The target is a transferase from Micrococcaceae.

Target sequence: MNAKFVSVEDDAGKVTRYVRHANGGGLVAPGAAVPESTRVGPMTYVESGARIGAGSRIGHGSWVDHDATVGDRAVIGDGVRIGRGTVIGNKVHVGSHSRIGSGVLIEHGVHLDSDSTVPDGGQVLLGSRTSERIHGKNRPHARGKGRIAA

Starting minibinder sequence: SEAAEAEIHILARRFKKLFYKKQSEELKKVYDKMLVLIEIIVIFDEEEIEENKEELKKLVPLDEEELKVVLKVAGEIGFTEEQIELVKLIYS

Predicted starting complex, target first:
Amino acid sequence: MNAKFVSVEDDAGKVTRYVRHANGGGLVAPGAAVPESTRVGPMTYVESGARIGAGSRIGHGSWVDHDATVGDRAVIGDGVRIGRGTVIGNKVHVGSHSRIGSGVLIEHGVHLDSDSTVPDGGQVLLGSRTSERIHGKNRPHARGKGRIAA
Amino acid sequence: SEAAEAEIHILARRFKKLFYKKQSEELKKVYDKMLVLIEIIVIFDEEEIEENKEELKKLVPLDEEELKVVLKVAGEIGFTEEQIELVKLIYS
Repeated sequence: MNAKFVSVEDDAGKVTRYVRHANGGGLVAPGAAVPESTRVGPMTYVESGARIGAGSRIGHGSWVDHDATVGDRAVIGDGVRIGRGTVIGNKVHVGSHSRIGSGVLIEHGVHLDSDSTVPDGGQVLLGSRTSERIHGKNRPHARGKGRIAA
Repeated sequence: SEAAEAEIHILARRFKKLFYKKQSEELKKVYDKMLVLIEIIVIFDEEEIEENKEELKKLVPLDEEELKVVLKVAGEIGFTEEQIELVKLIYS
């Protein structure tokens, strides 16, 4: 059985003492919030300040960076990067090997195909294929007081 | 086994950083395979690899071009010469 705690030194010399998550065997940093009902696959890192909702699944070899939020019942694939401070809504599906930048917002129920890339600060709204901003229309020109779903 | 797991994650984090920085199509093709290979070459010695060679090739199938990419990446993320030779042994 693998150790319950794993200390890993990064290239800057900082040591993080991860706790091995019982459901899936992934590594969860101190200060992250991951319910036991949430699966975190092997070789996946969930960094400090990150929060992952109940009933969610994260695959093998992914990386949820600091202060990111993933909602309930989300499905995050293998090899996915979720950048700092990104907010992913409930029931979102992120396909394997996708790269989600920092400060991104992904609306509830969105499905991103495998190998998707969302740049830093991007927004992905339900019903959009390529919108990176508040989506209300094709060519998001109605950017005024838009409501972003939590 | 704790020392081995720490080494696995040191190498895996370096590889993930390289992948996110470059994000090339060739790295995407080998991403999951490289993570498994890191575990294999840290955990198994030469004798264990030779005894399980056919199973290991099935677990981590690489064509000729993918192997070239894997070996290049292995050097960049700091595999030892011994570890590089273990990779070559699997696919020899």

All structures and outcomes here are computational predictions, with no experimental confirmation.

The first variant gives the binder tryptophan in place of Arg13, threonine in place of Lys16 and lysine in place of Asp32, and is predicted to be strongly affinity-reducing. In the starting design, our baseline, Arg13 forms a salt bridge with target Glu47, Lys16 hydrogen-bonds to the target backbone, and Asp32 hydrogen-bonds to target His97. The variant cannot be placed reliably on the target, and no single mutation can be blamed.

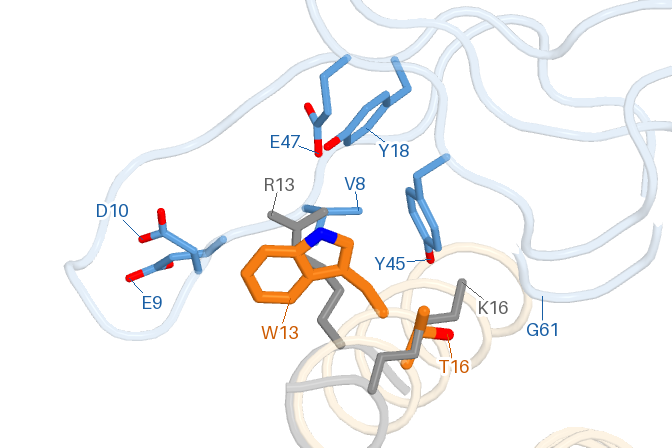
Tryptophan in place of Arg13 and threonine in place of Lys16, with old side chains gray, new ones orange, and target residues including Tyr45 and Glu47 blue. Dashes in these pictures mark polar contacts in a single prediction; the text follows the consensus of the predictions, so the two can differ.

What histidine in place of Lys17, arginine in place of Tyr31 and methionine in place of Leu35 do together is sharply reduce predicted binding. The original residues rest against target Trp63, His97 and His60, respectively. With no dependable model of the new complex, their contributions cannot be separated.

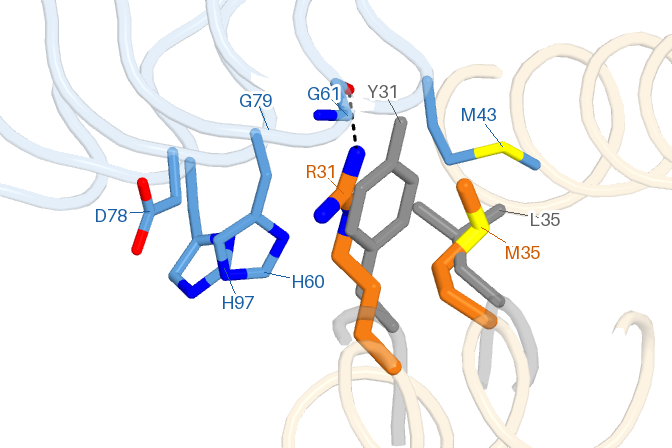
Arginine in place of Tyr31 and methionine in place of Leu35, near target His60, Gly61 and His97.

With glutamine in place of Tyr20, the target is predicted to be engaged far worse than by the baseline. The tyrosine lies against target Trp63 and Arg81, whereas the variant finds no convincing binding mode. Glutamine probably lacks the broad, flat surface these neighbours favor.

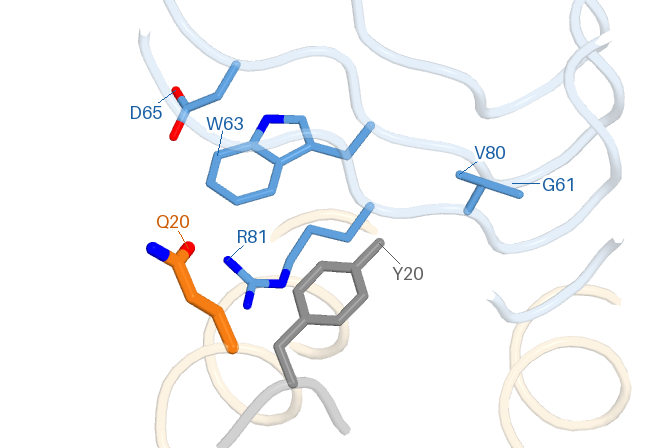
Glutamine in place of Tyr20, near target Trp63 and Arg81.

Phenylalanine in place of Tyr31 is expected to make a much poorer binder. The tyrosine touches target Gly79 and His97 and hydrogen-bonds to the backbone of target Gly61. The variant's placement is uncertain, but only a hydroxyl has been removed, which suggests that this bond is an important anchor.

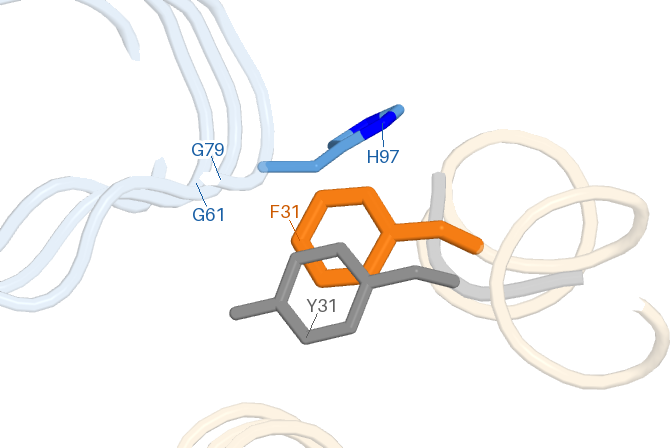
Phenylalanine in place of Tyr31, near target Gly61, Gly79 and His97.

When leucine in place of Glu2, isoleucine in place of Arg14 and aspartate in place of Glu39 are introduced, the predicted complex is far weaker. In the baseline, Glu2 touches target Ala3, Arg14 pairs with target Asp11, and Glu39 grazes target Met43. Losing the Arg14 salt bridge is a plausible cause, though no reliable structure supports this.

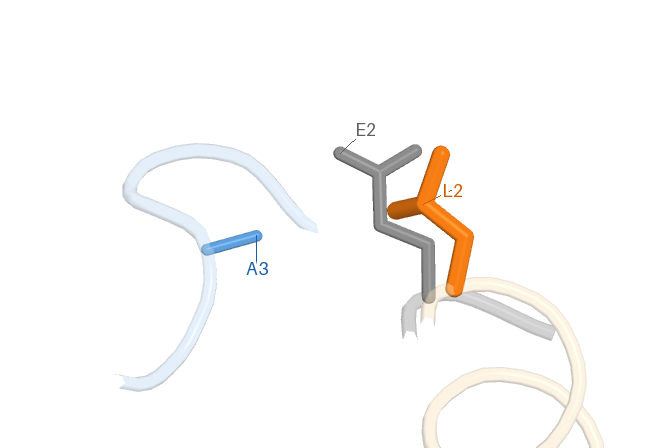
Leucine in place of Glu2, overlaid on the earlier design's pose near target Ala3.

Tryptophan in place of Tyr20 is predicted to be affinity-enhancing. It keeps the contacts with target Trp63 and Arg81, adds target Gly79, Val80 and Arg99, and hydrogen-bonds to the Gly79 backbone, while its own backbone bonds to Arg99. The larger ring seems to cover this patch better, consistent with glutamine's poor showing. This variant becomes the baseline.

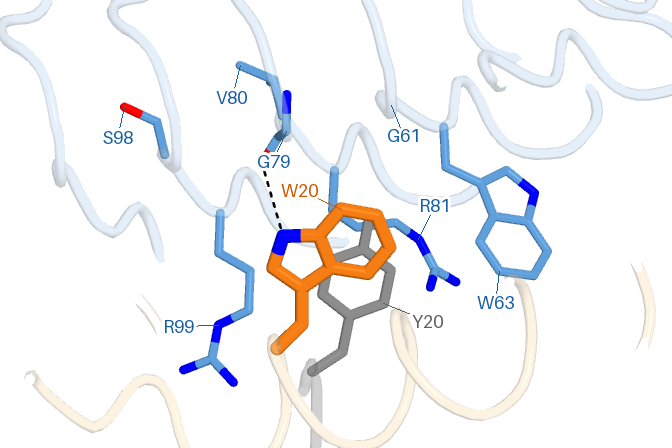
Tryptophan in place of Tyr20, near target Trp63, Gly79, Arg81 and Arg99.

What methionine in place of Lys16 does is boost predicted binding. Lysine's hydrogen bonds to the backbone of target Met43 and Ser62 disappear, and methionine nestles among target Met43, Tyr45, Gly61 and Trp63. It probably offers a similar flexible reach without the cost of burying a charge. The mutation is carried forward.

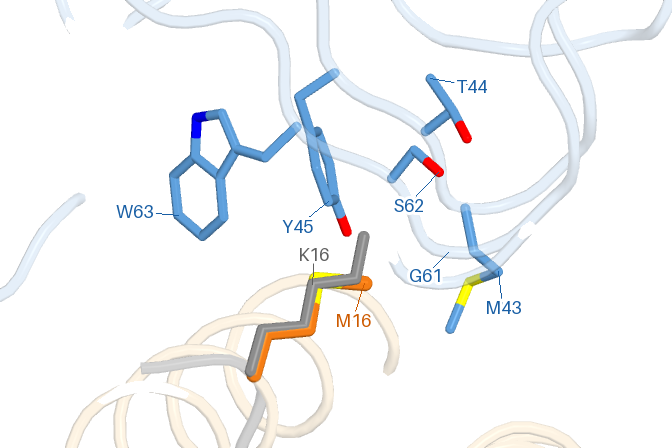
Methionine in place of Lys16, near target Met43, Tyr45 and Trp63.

With valine in place of Tyr31, modelled engagement of the target is worse than the baseline's. Valine still touches target His97 but loses target Gly79 and the hydrogen bond to target Gly61. As with phenylalanine, the missing hydroxyl may be responsible, here along with a shorter reach.

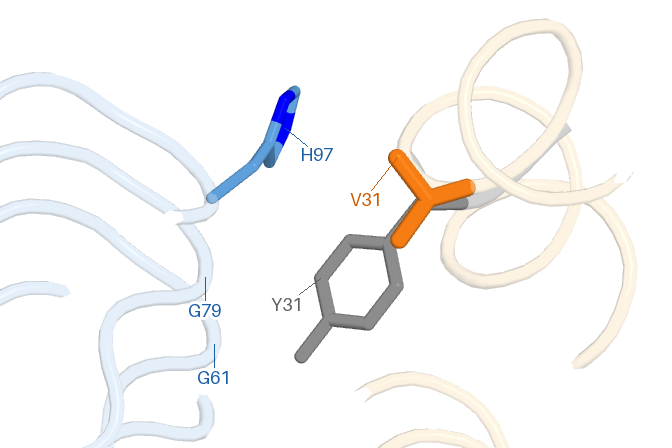
Valine in place of Tyr31, near target Gly61, Gly79 and His97.

Isoleucine in place of Arg13 is expected to give a poorer binder than the baseline. Packing against target Val8, Tyr45 and Trp63 survives, but the hydrogen bond to target Tyr18 and the salt bridge to target Glu47 do not. Nonpolar contact alone apparently cannot replace the charged tip.

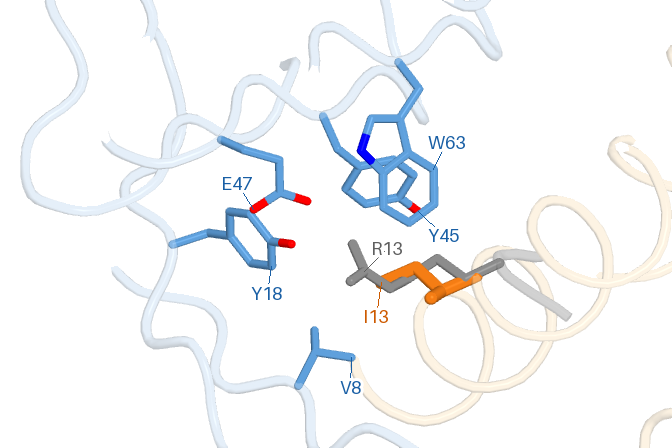
Isoleucine in place of Arg13, near target Tyr18, Tyr45 and Glu47.

When arginine in place of Ile10, arginine in place of Lys17 and glycine in place of Gln23 are introduced, the predicted complex is tighter. Arg17 keeps lysine's contact with target Trp63 and adds a salt bridge to target Asp11, while position 10 remains marginal. Gly23 largely withdraws from target Arg99, which binder Phe19 now touches. The new charge pair and the repacking may both help, but neither is tested alone. All three mutations join the baseline.

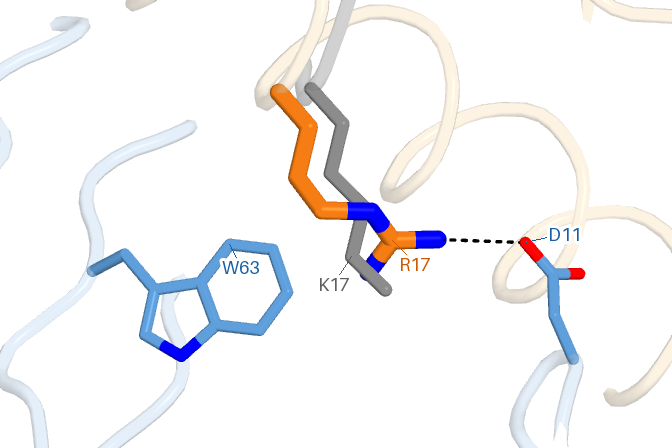
Arginine in place of Lys17, near target Asp11 and Trp63.

Serine in place of Glu46 is predicted to be roughly affinity-neutral. Neither side chain makes lasting contact with the target from this spot on the binder's third helix, which probably explains the indifference. The baseline keeps Glu46.

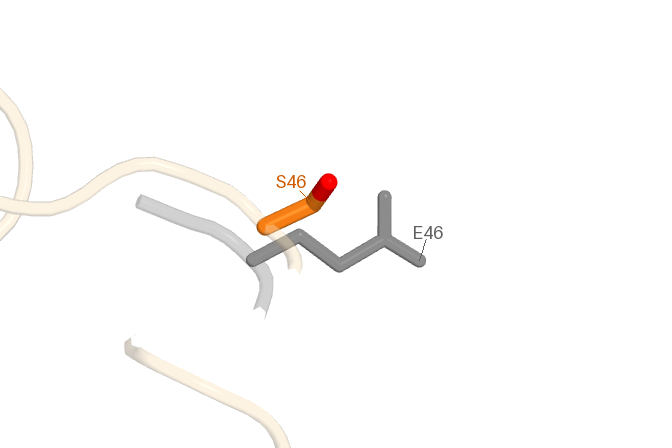
Serine in place of Glu46, with no target residue close enough to show.

What threonine in place of Ala6, asparagine in place of Met16 and valine in place of Trp20 do is greatly reduce predicted binding. Ala6 only brushes target Ser7, but Met16 and Trp20 both press against target Trp63. Shortening both plausibly strips away central packing, although the variant yields no trustworthy arrangement to inspect.

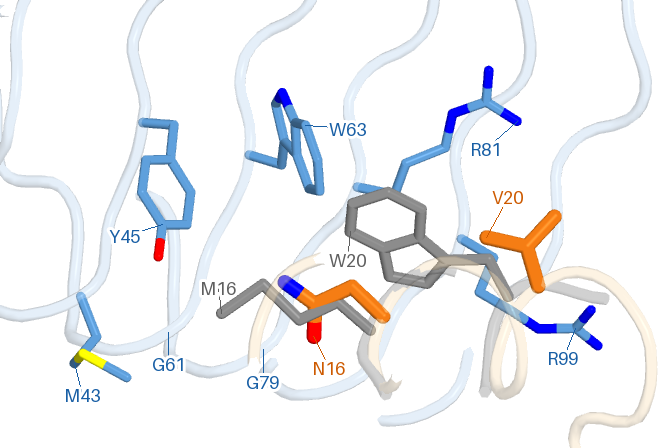
Valine in place of Trp20 and asparagine in place of Met16, overlaid on the earlier design's pose near target Tyr45, Trp63 and Arg81.

With glutamine in place of Met16, the target is predicted to be held far less well than by the baseline. Glutamine hydrogen-bonds to the backbone of target Met43 and Gly61 and still touches target Tyr45, but no longer packs against target Trp63. Binder Phe19 also loses target Arg99. New hydrogen bonds seem a poor trade for the packing that methionine, or lysine's long stem, provides.

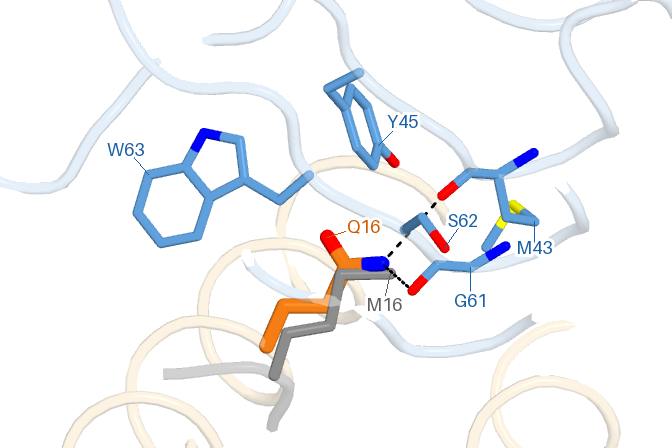
Glutamine in place of Met16, near target Met43, Tyr45, Gly61 and Trp63.

Lysine in place of Arg13, tyrosine in place of Phe19 and arginine in place of Tyr31 are expected to make a poorer binder. Lys13 preserves arginine's contacts, so suspicion falls on the other mutations. Tyr19 gives up most of phenylalanine's packing against target His97 and Arg99. Arg31 loses the bond to target Gly61 and bonds to His97 instead, while binder Asp32 loses its own bond to that histidine.

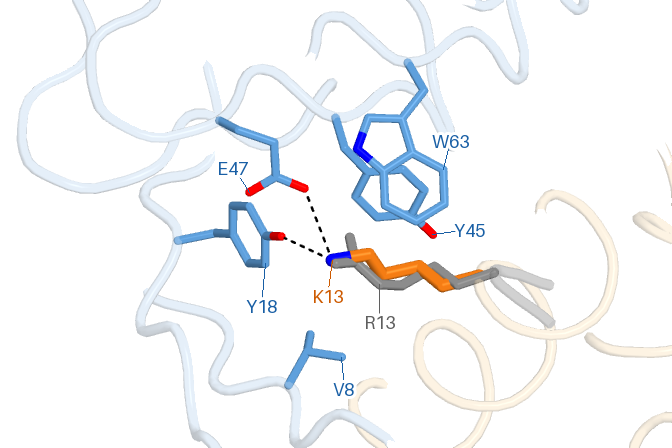
Lysine in place of Arg13, near target Tyr18, Glu47 and Trp63.

When phenylalanine is introduced in place of Met16, the modelled complex is much weaker. The ring touches target Tyr45, Gly61 and Trp63 just as methionine does, so local contacts do not explain the drop. Elsewhere some contacts appear, but binder Phe19 leaves target Arg99 and binder Asp32 loses its bond to target His97. The rigid ring may shift how the helices sit.

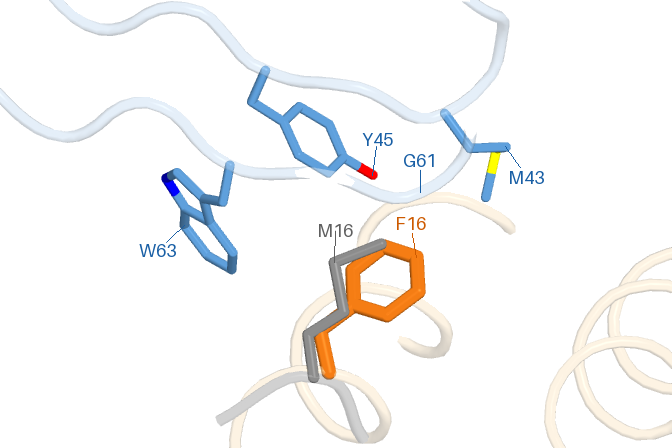
Phenylalanine in place of Met16, near target Tyr45, Gly61 and Trp63.

The combination of serine in place of Phe19, tyrosine in place of Trp20 and lysine in place of Asp32 is predicted to be affinity-reducing. Ser19 loses contact with target His97 and Arg99. Tyr20 hydrogen-bonds to the target backbone but reverses an earlier gain. Lys32 turns a like-charge approach to target Asp78 into a salt bridge, while giving up the bond to target His97. Any benefit from that pairing appears to be outweighed.

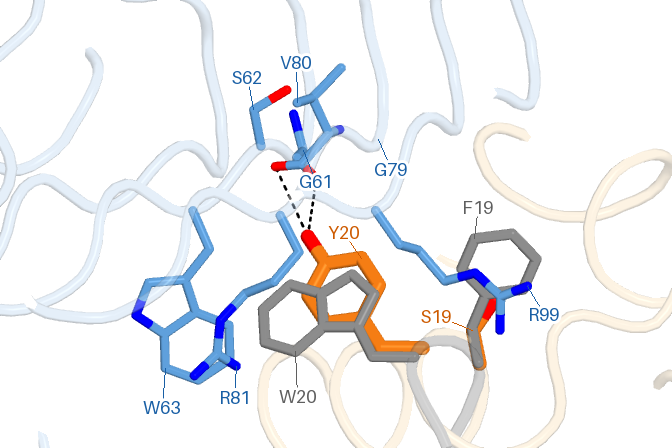
Tyrosine in place of Trp20 and serine in place of Phe19, near target Trp63, Arg81 and Arg99.

The best design carries Arg10, Met16, Arg17, Trp20 and Gly23, and is predicted to bind far better than the start, through a confidently modelled interface.

Final sequence: SEAAEAEIHRLARRFMRLFWKKGSEELKKVYDKMLVLIEIIVIFDEEEIEENKEELKKLVPLDEEELKVVLKVAGEIGFTEEQIELVKLIYS

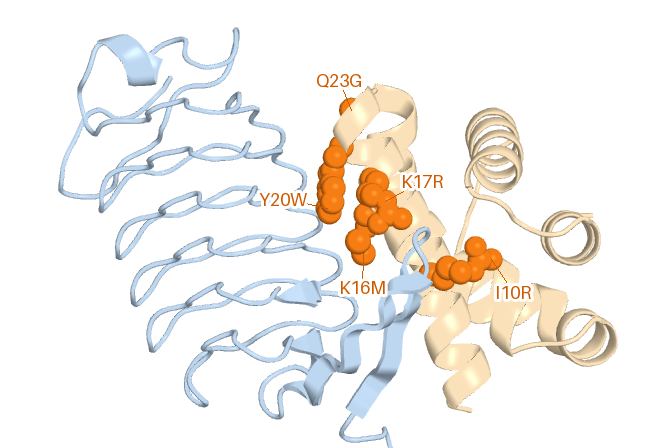
The final complex, with the target pale blue, the binder pale orange and side chains that differ from the start as orange spheres.

The predictions favor a binder whose first helix covers target Tyr45 and Trp63. Binder position 16 does best with flexible, nonpolar methionine and position 20 with the broad ring of tryptophan, while neighbouring Phe19 covers target His97 and Arg99. Positive side chains border this packing, with position 13 facing target Glu47 and positions 14 and 17 facing target Asp11. On the second helix, position 31 favors tyrosine, whose hydroxyl reaches the backbone of target Gly61.

The predictions argue against an amide or a rigid ring at binder position 16, a smaller side chain at 20, loss of the charge at 13 and loss of the hydroxyl at 31.